Researcher: An exposed phenylalanine sits among lysines and histidines on a helix of our target, the CRISPR-associated protein Csx3 from a TACK group archaeon.

Target: MTDLPDWLKIRDDTIIFEIPPTRTITYEELPKAVDEVFKHFSKKKTDVIKITGRGPIWLYSAIVHIVAHLTKAVAVYDAINNTYIIVVSHHPKYRIGERLASA

Starting nanobody: QVQLVESGGGLVQTGDSLRLSCAASGRIDNADFTGWFRQAPGKERELVAAIVWDIFYTYYADFAKGRFTISRDNAKNMLYLRMSSLKPEDTAVYYCAALERDSGESGSGKDIYWGQGTQVTVSS

Modelled complex:
Amino acid sequence: MTDLPDWLKIRDDTIIFEIPPTRTITYEELPKAVDEVFKHFSKKKTDVIKITGRGPIWLYSAIVHIVAHLTKAVAVYDAINNTYIIVVSHHPKYRIGERLASA
Amino acid sequence: QVQLVESGGGLVQTGDSLRLSCAASGRIDNADFTGWFRQAPGKERELVAAIVWDIFYTYYADFAKGRFTISRDNAKNMLYLRMSSLKPEDTAVYYCAALERDSGESGSGKDIYWGQGTQVTVSS
């Protein structure tokens, strides 16, 4: 867990990108980020992985792609509506476009 | 239900090479990923290498990069781990693992299936 890039946090089943507005990350950081996310979720049973935070579109795309193989559903944060939206599903409980219920 | 059986472990010397094999009773390509984990005494089990089916992604832990190669043979339903430049810190029980594709009805999360393990011991 301590090998994550400093801009990448994982809390519970939520992946959080913390890239400040003044910082640019490049595609060169992507392989390590993908590897660390895969390692983290490869040994857990997880129903839904949530993704949020400030990051480029290609980072979101790559992370969604790899975790889709590790969980029943993936949800991405919608800041406009302050909710998570299902973007990937392998299970009938979760429908693409559905908002996750808040606790 | 997949049963996994590892073989090829043993006692070797620092610098040696060794190939681990994993035979599966079910179709190995019916898993979301297959891979190798290891567990040294008193440590948590850690991912060594994995192949994610249907995409071009192979994971290697930092300690394995440049030394270990994961591969598969779909015709023989086998998963392999070729280990070279072995070090005493590679001493562990090595487990073959598979993440089953979710059928939609079996429960929460996806199940991971484990083999019984094969011991690798690397002497100085």
């Amino acid at each position: 867990m301590t090998d994550l890039p400093d801009w990448l946090k994982i809390r519970d089943d939520t992946i959080i990108f913390e890239i400040p507005p003044t910082r640019t990350i490049t595609y060169e950081e992507l392989p390590k980020a993908v590897d660390e996310v895969f390692k983290h979720f490869s040994k857990k049973k997880t129903d839904v992985i949530k993704i949020t935070g400030r990051g480029p579109i290609w980072l979101y795309s790559a992370i969604v792609h790899i975790v889709a193989h590790l969980t029943k559903a993936v949800a991405v944060y919608d800041a406009i509506n302050n909710t998570y939206i299902i973007v990937v599903s392998h299970h009938p409980k979760y429908r693409i476009g559905e908002r996750l219920a808040s606790a | 239900q997949v049963q996994l059986v590892e073989s090829g472990g043993g006692l070797v010397q620092t610098g040696d090479s060794l190939r681990l094999s994993c035979a599966a009773s079910g179709r190995i390509d019916n898993a979301d990923f297959t891979g190798w984990f290891r567990q040294a005494p008193g440590k948590e089990r850690e991912l060594v290498a994995a192949i994610v089916w249907d995409i071009f992604y192979t994971y290697y832990a930092d300690f394995a990069k440049g030394r270990f190669t994961i591969s598969r043979d779909n015709a023989k339903n086998m998963l392999y781990l070729r280990m070279s430049s072995l070090k005493p810190e590679d001493t562990a029980v090595y487990y073959c693992a598979a993440l089953e594709r979710d059928s939609g009805e079996s429960g929460s999360g996806k199940d991971i299936y484990w083999g019984q393990g094969t011991q690798v011991t690397v002497s100085s």

Modeller: That is the target's Phe38, covered by binder residues including Phe33, Val52, Tyr57 and Tyr59, numbered sequentially along each chain. All structures and binding outcomes here are computed predictions, not measurements.

Researcher: Is L99F, in CDR3, predicted to strengthen or weaken binding?

Modeller: To strengthen it. Both side chains rest on the target's Leu70, and the ring may cover that hydrophobic surface more fully. This becomes the best design so far, the base and comparison for the next candidate.

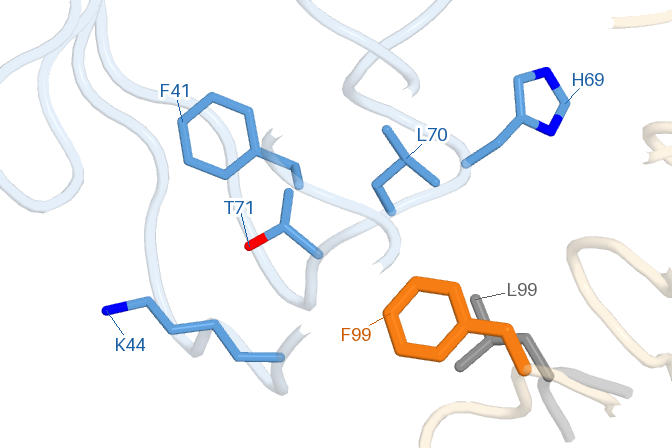
L99F near target Leu70 and His69, with the old side chain gray, the new one orange and target residues blue. Throughout, dashed lines are the polar contacts of just the one model drawn; only those that persist from model to model count as bonds in the text.

Researcher: Should Y59L in CDR2, with D111N in CDR3, keep, gain or lose binding?

Modeller: It is likely to lose a great deal, so both are dropped. Tyr59 lies against target Asp35, Phe38 and Lys39, and Asp111 against Lys45. Losing the ring or the charge could matter, but the variant has no reliable pose to inspect.

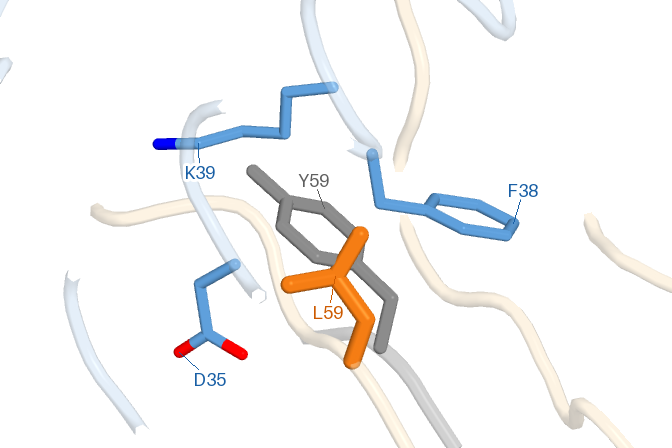
Y59L beside target Asp35, Phe38 and Lys39.

Researcher: Does R101Y, in CDR3, make the binder less sticky?

Modeller: Yes, far less in the prediction, so arginine stays. Tyrosine keeps the contact with target His90 and adds a hydrogen bond to its backbone. Elsewhere, binder Asp62 loses a salt bridge to target Lys32 while Asp111 gains one to Lys45. These contacts don't explain so large a drop.

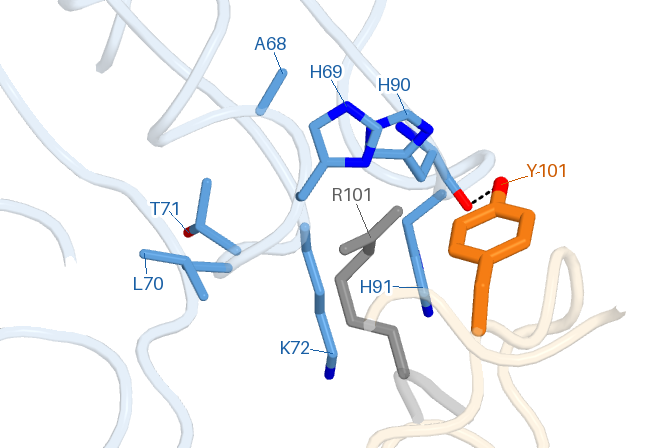
R101Y near target His90 and His91.

Researcher: Is V52F in CDR2, with G109D in CDR3, likely to strengthen binding?

Modeller: Yes, likely, and both carry forward. Phe52 keeps valine's contacts with target Phe38 and His69 and also reaches Ile66, while binder Asp32 gains a hydrogen bond to His69. Position 109 has no lasting contact either way. Better hydrophobic filling is plausible, though neither mutation is isolated.

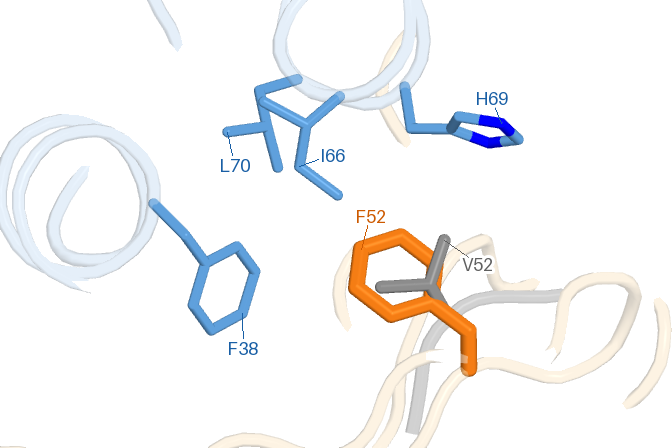
V52F among target Phe38, Ile66, His69 and Leu70.

Researcher: Which way is binding predicted to move with F52G, I55F, F99Y and D102S?

Modeller: It weakens, and none is kept. Gly52 gives up all the ring's contacts, my main suspect. Phe55, in CDR2, meets target His65 and His69 as isoleucine does. Tyr99 moves from target Lys45 and Leu70 to Ser42, and Ser102, in CDR3, only grazes His90, where aspartate packs.

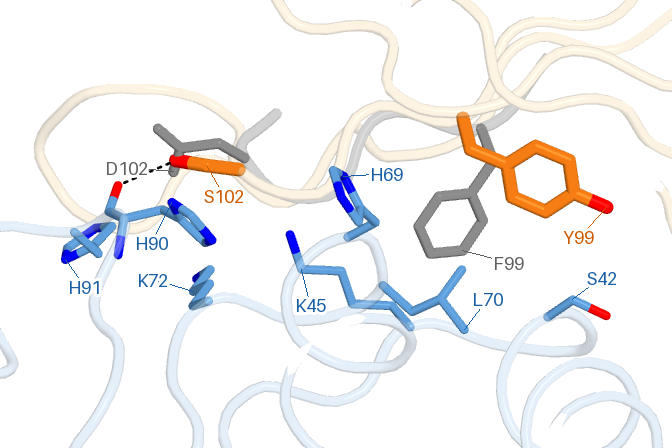
F99Y and D102S near target Ser42, Lys45, Leu70 and His90.

Researcher: What is expected from D32V and T34M in CDR1, plus D111L and I112Y in CDR3?

Modeller: A likely gain in binding, and all four carry forward. Leu111 lies along target Lys44 and Lys45, where aspartate only brushes Lys45; lysine's long carbon stem can suit a hydrophobic partner. Tyr112 trades isoleucine's contact with Lys43 for a hydrogen bond to the target's Ser42 backbone. Val32 still touches His69, without the hydrogen bond, and position 34 stays off the interface. The credit can't be divided.

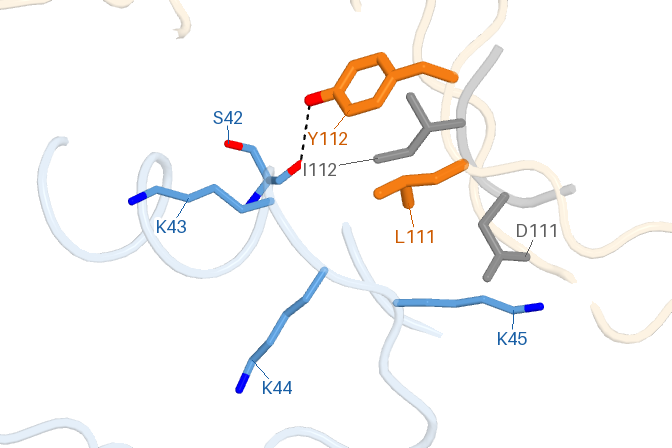
D111L and I112Y beside target Ser42, Lys43, Lys44 and Lys45.

Researcher: Does V32Q change the stickiness?

Modeller: It is predicted to be about equally sticky, so valine stays. Both rest against target His69, suggesting this spot tolerates polar and nonpolar side chains. Binder Ser108 gains a backbone hydrogen bond to Lys45, without evident benefit.

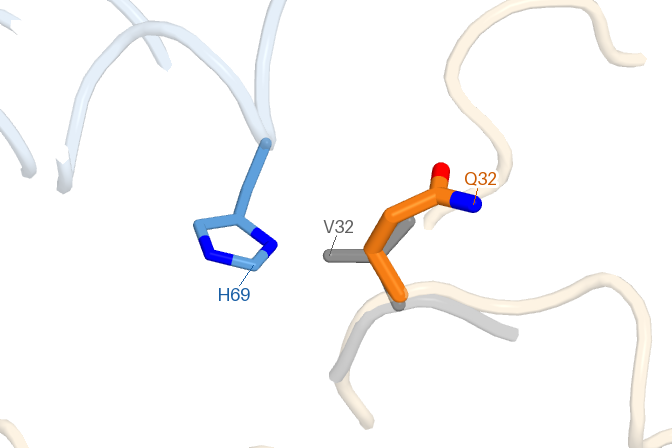
V32Q beside target His69.

Researcher: Are V32I, Y59F, F99W and L111F likely to strengthen binding?

Modeller: No, they probably weaken it greatly, and all are dropped. Phe59 and Trp99 keep their predecessors' partners, but Ile32 hardly reaches target His69, and Phe111 leaves Lys44 and only skims Lys45. Binder Phe52 also loses Ile66. The added bulk may unsettle the fit, despite new polar contacts from CDR3 to those lysines.

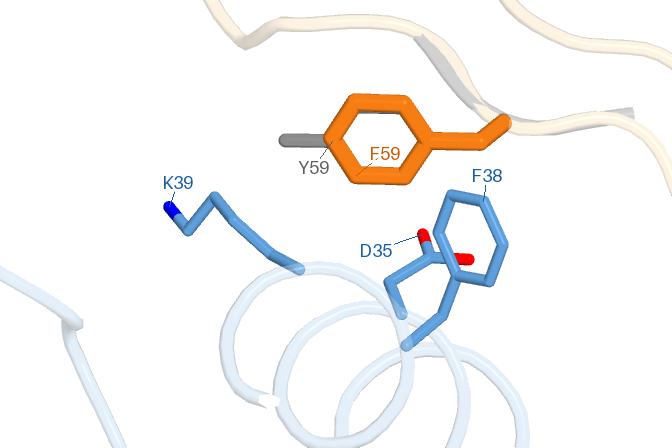
Y59F beside target Asp35, Phe38 and Lys39.

Researcher: Are D109S and Y112F predicted to strengthen or weaken binding?

Modeller: To weaken it, so neither stays. In the best design so far, Asp109 forms a salt bridge with target Lys45, which neutral serine cannot. Phe112 touches Ser42 but lacks tyrosine's hydroxyl and loses the hydrogen bond. Either loss could contribute.

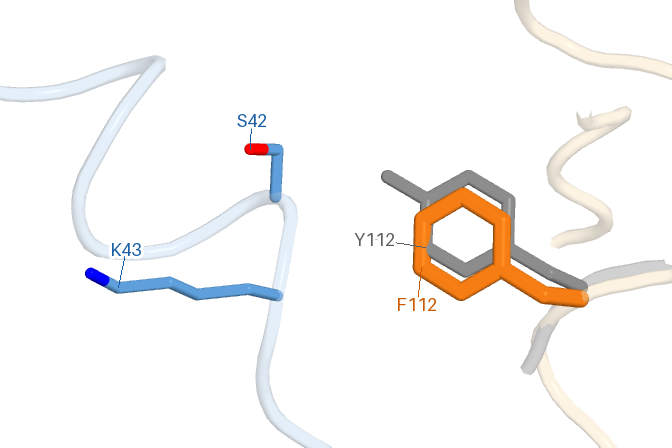
Y112F beside target Ser42 and Lys43.

Researcher: Should R101A, D102Q and S103D, all in CDR3, keep, gain or lose binding?

Modeller: They are likely to lose binding, and are set aside. Ala101 gives up arginine's contact with target His90. Gln102 exchanges Lys72 and a salt bridge with Lys45 for Thr71 and His90. Asp103, like serine, is only in glancing contact. The loop may be less well anchored.

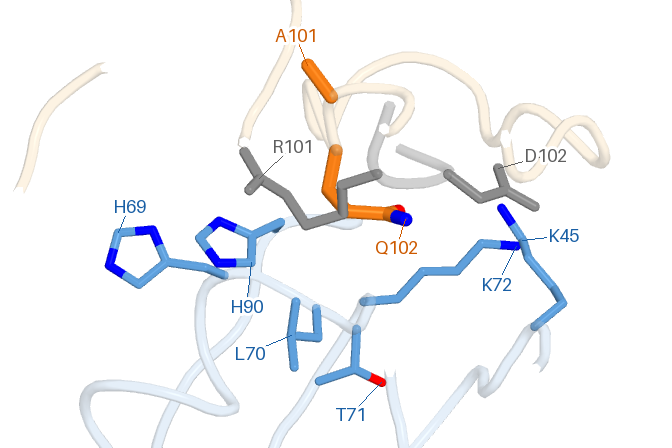
D102Q and R101A near target Lys45, Thr71, Lys72 and His90, with the old binder laid onto the new pose.

Researcher: Is the binder stickier with F33Y, Y57A, Y59F and Y112V?

Modeller: No, it is predicted to be far less sticky, with no dependable pose, and none is kept. Phe33 in CDR1 and both CDR2 tyrosines surround target Phe38. Tyr57 also touches Val34 and Ile66 and hydrogen-bonds to Asp35, which alanine could hardly replace. Valine at 112 also lacks a hydroxyl for Ser42. No single culprit can be identified.

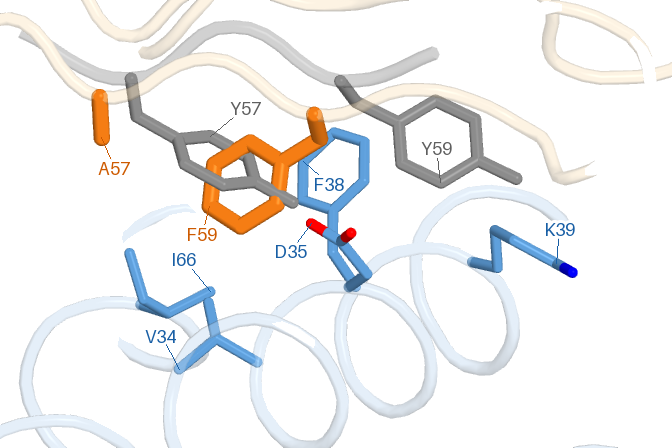
Y59F and Y57A near target Val34, Asp35, Phe38, Lys39 and Ile66.

Researcher: Are G104S, S108N and D109E, in CDR3, likely to strengthen binding?

Modeller: No, they are probably neutral and aren't adopted. Ser104 and Asn108 lose faint contacts with target His91 and Lys45, respectively. Glu109 keeps the charge but loses the Lys45 salt bridge, so that particular pairing seems dispensable.

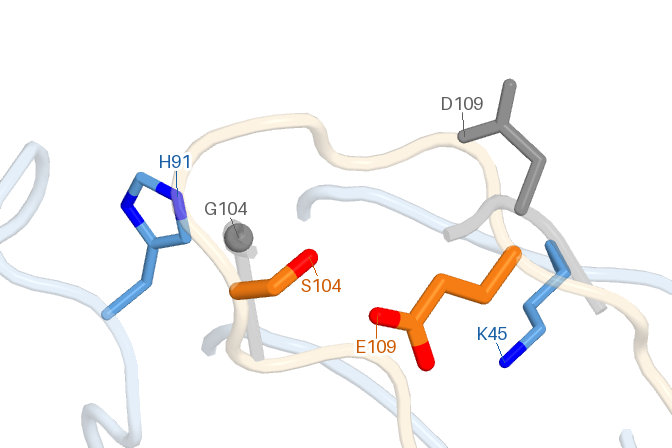
D109E and G104S near target Lys45 and His91.

Researcher: What is predicted for L111V alone?

Modeller: Much weaker binding, so leucine stays. Valine loses the contacts with target Lys44 and Lys45. It is shorter and branches nearer the backbone, so reach and shape appear to matter beyond hydrophobicity.

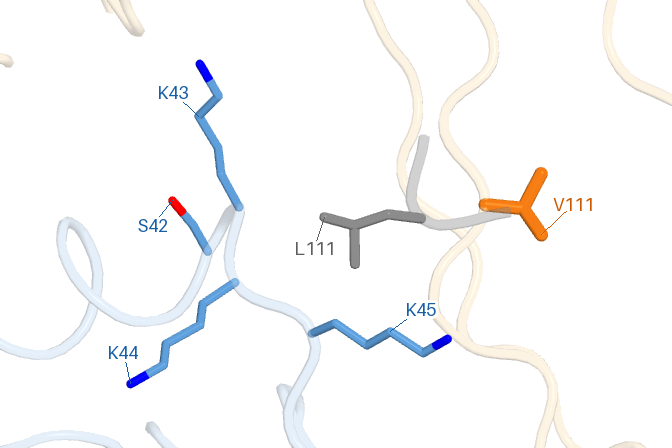
L111V beside target Lys43, Lys44 and Lys45.

Researcher: Is Y57E with D102Q expected to keep, gain or lose binding?

Modeller: To lose it heavily, and both are discarded. No trustworthy pose emerges. Glutamate would replace a ring on target Val34, Phe38 and Ile66 with a negative charge near Asp35, a plausible mismatch. Gln102 also removes the charge that pairs with Lys45.

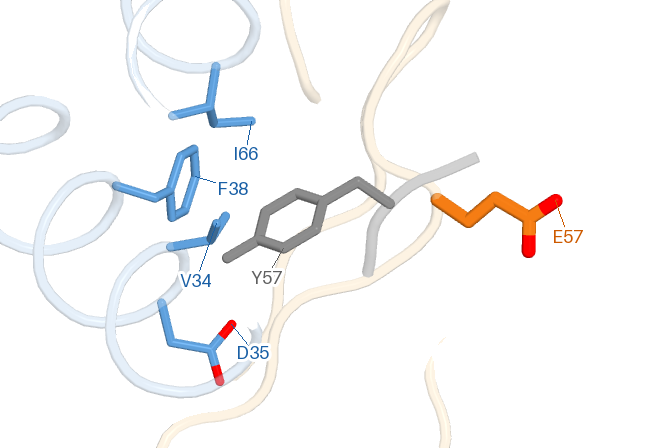
Y57E near target Val34, Asp35, Phe38 and Ile66, with the variant laid onto the earlier design's pose.

Researcher: Do D102Q, G104S and G107P, in CDR3, make the binder less sticky?

Modeller: No, it is predicted to become stickier, and all three carry forward. Gln102 replaces the salt bridge to target Lys45 with a hydrogen bond, keeps Lys72 and adds Leu70 and Thr71. Where glycine just brushes His91, Ser104 packs against His91 and Pro92 and forms a backbone-to-backbone hydrogen bond with His90. Position 107 makes no steady contact, but proline may stiffen the loop. The other two mutations appear in earlier candidates without a gain, so context seems important.

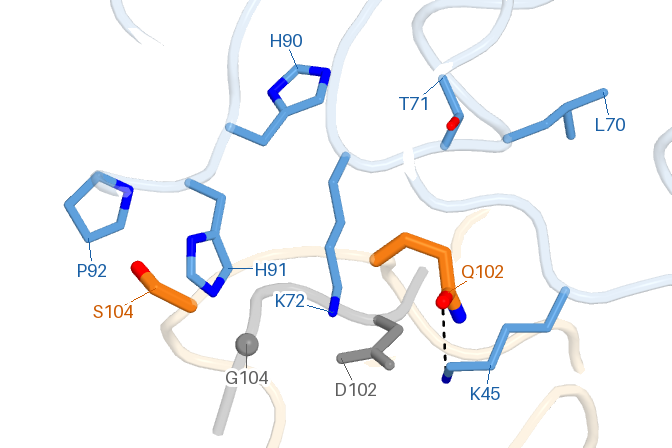
D102Q and G104S near target Lys45, Leu70, Thr71, Lys72, His90, His91 and Pro92.

Researcher: Are I55L, S104L, K110Q and Y112K likely to strengthen binding?

Modeller: No, they probably weaken it sharply, and none is kept. Leu55 retains target His65 and His69, and Lys112 retains the Ser42 hydrogen bond but not the packing. Leu104 leaves the target's His90 loop for Thr71 and Lys72. Gln110, in CDR3, loses a slight touch on Lys45, and binder Asp109 loses its salt bridge. The loop appears displaced, despite new hydrogen bonds from binder Arg101.

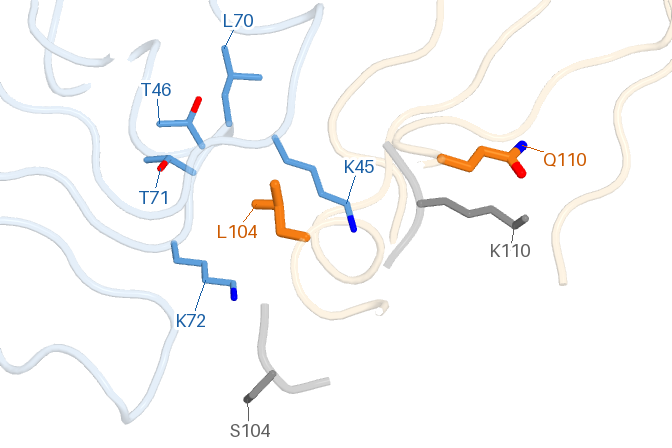
S104L and K110Q near target Lys45, Thr71 and Lys72, with the old binder laid onto the new pose.

Researcher: Which design is best overall?

Modeller: The one carrying D32V, T34M, V52F, L99F, D102Q, G104S, G107P, G109D, D111L and I112Y. It is predicted to bind far better than the start, with a confidently modelled interface.

Final nanobody: QVQLVESGGGLVQTGDSLRLSCAASGRIDNAVFMGWFRQAPGKERELVAAIFWDIFYTYYADFAKGRFTISRDNAKNMLYLRMSSLKPEDTAVYYCAAFERQSSESPSDKLYYWGQGTQVTVSS

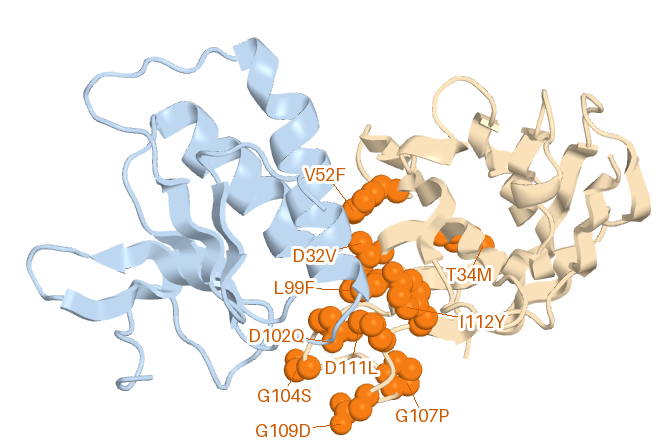
The final complex, with the target pale blue, the binder pale orange and side chains that differ from the start as orange spheres.

Researcher: So what does this target want from a binder?

Modeller: The predictions favor aromatic rings at binder positions 33, 52, 57 and 59 around target Phe38, with Tyr57 also bonding to Asp35, and phenylalanine at 99 against Leu70. In CDR3 they favor leucine at 111 along the target's lysine stems, tyrosine at 112 reaching the Ser42 backbone, and polar Gln102 and small Ser104, in company with Pro107, against Lys45 and the His90 loop.

They argue most directly against valine at 111 and tyrosine at 101. Less certainly, since those mutations come in groups, they disfavor removing the rings around Phe38, placing an acid at 57 or adding bulk at 104 or 111.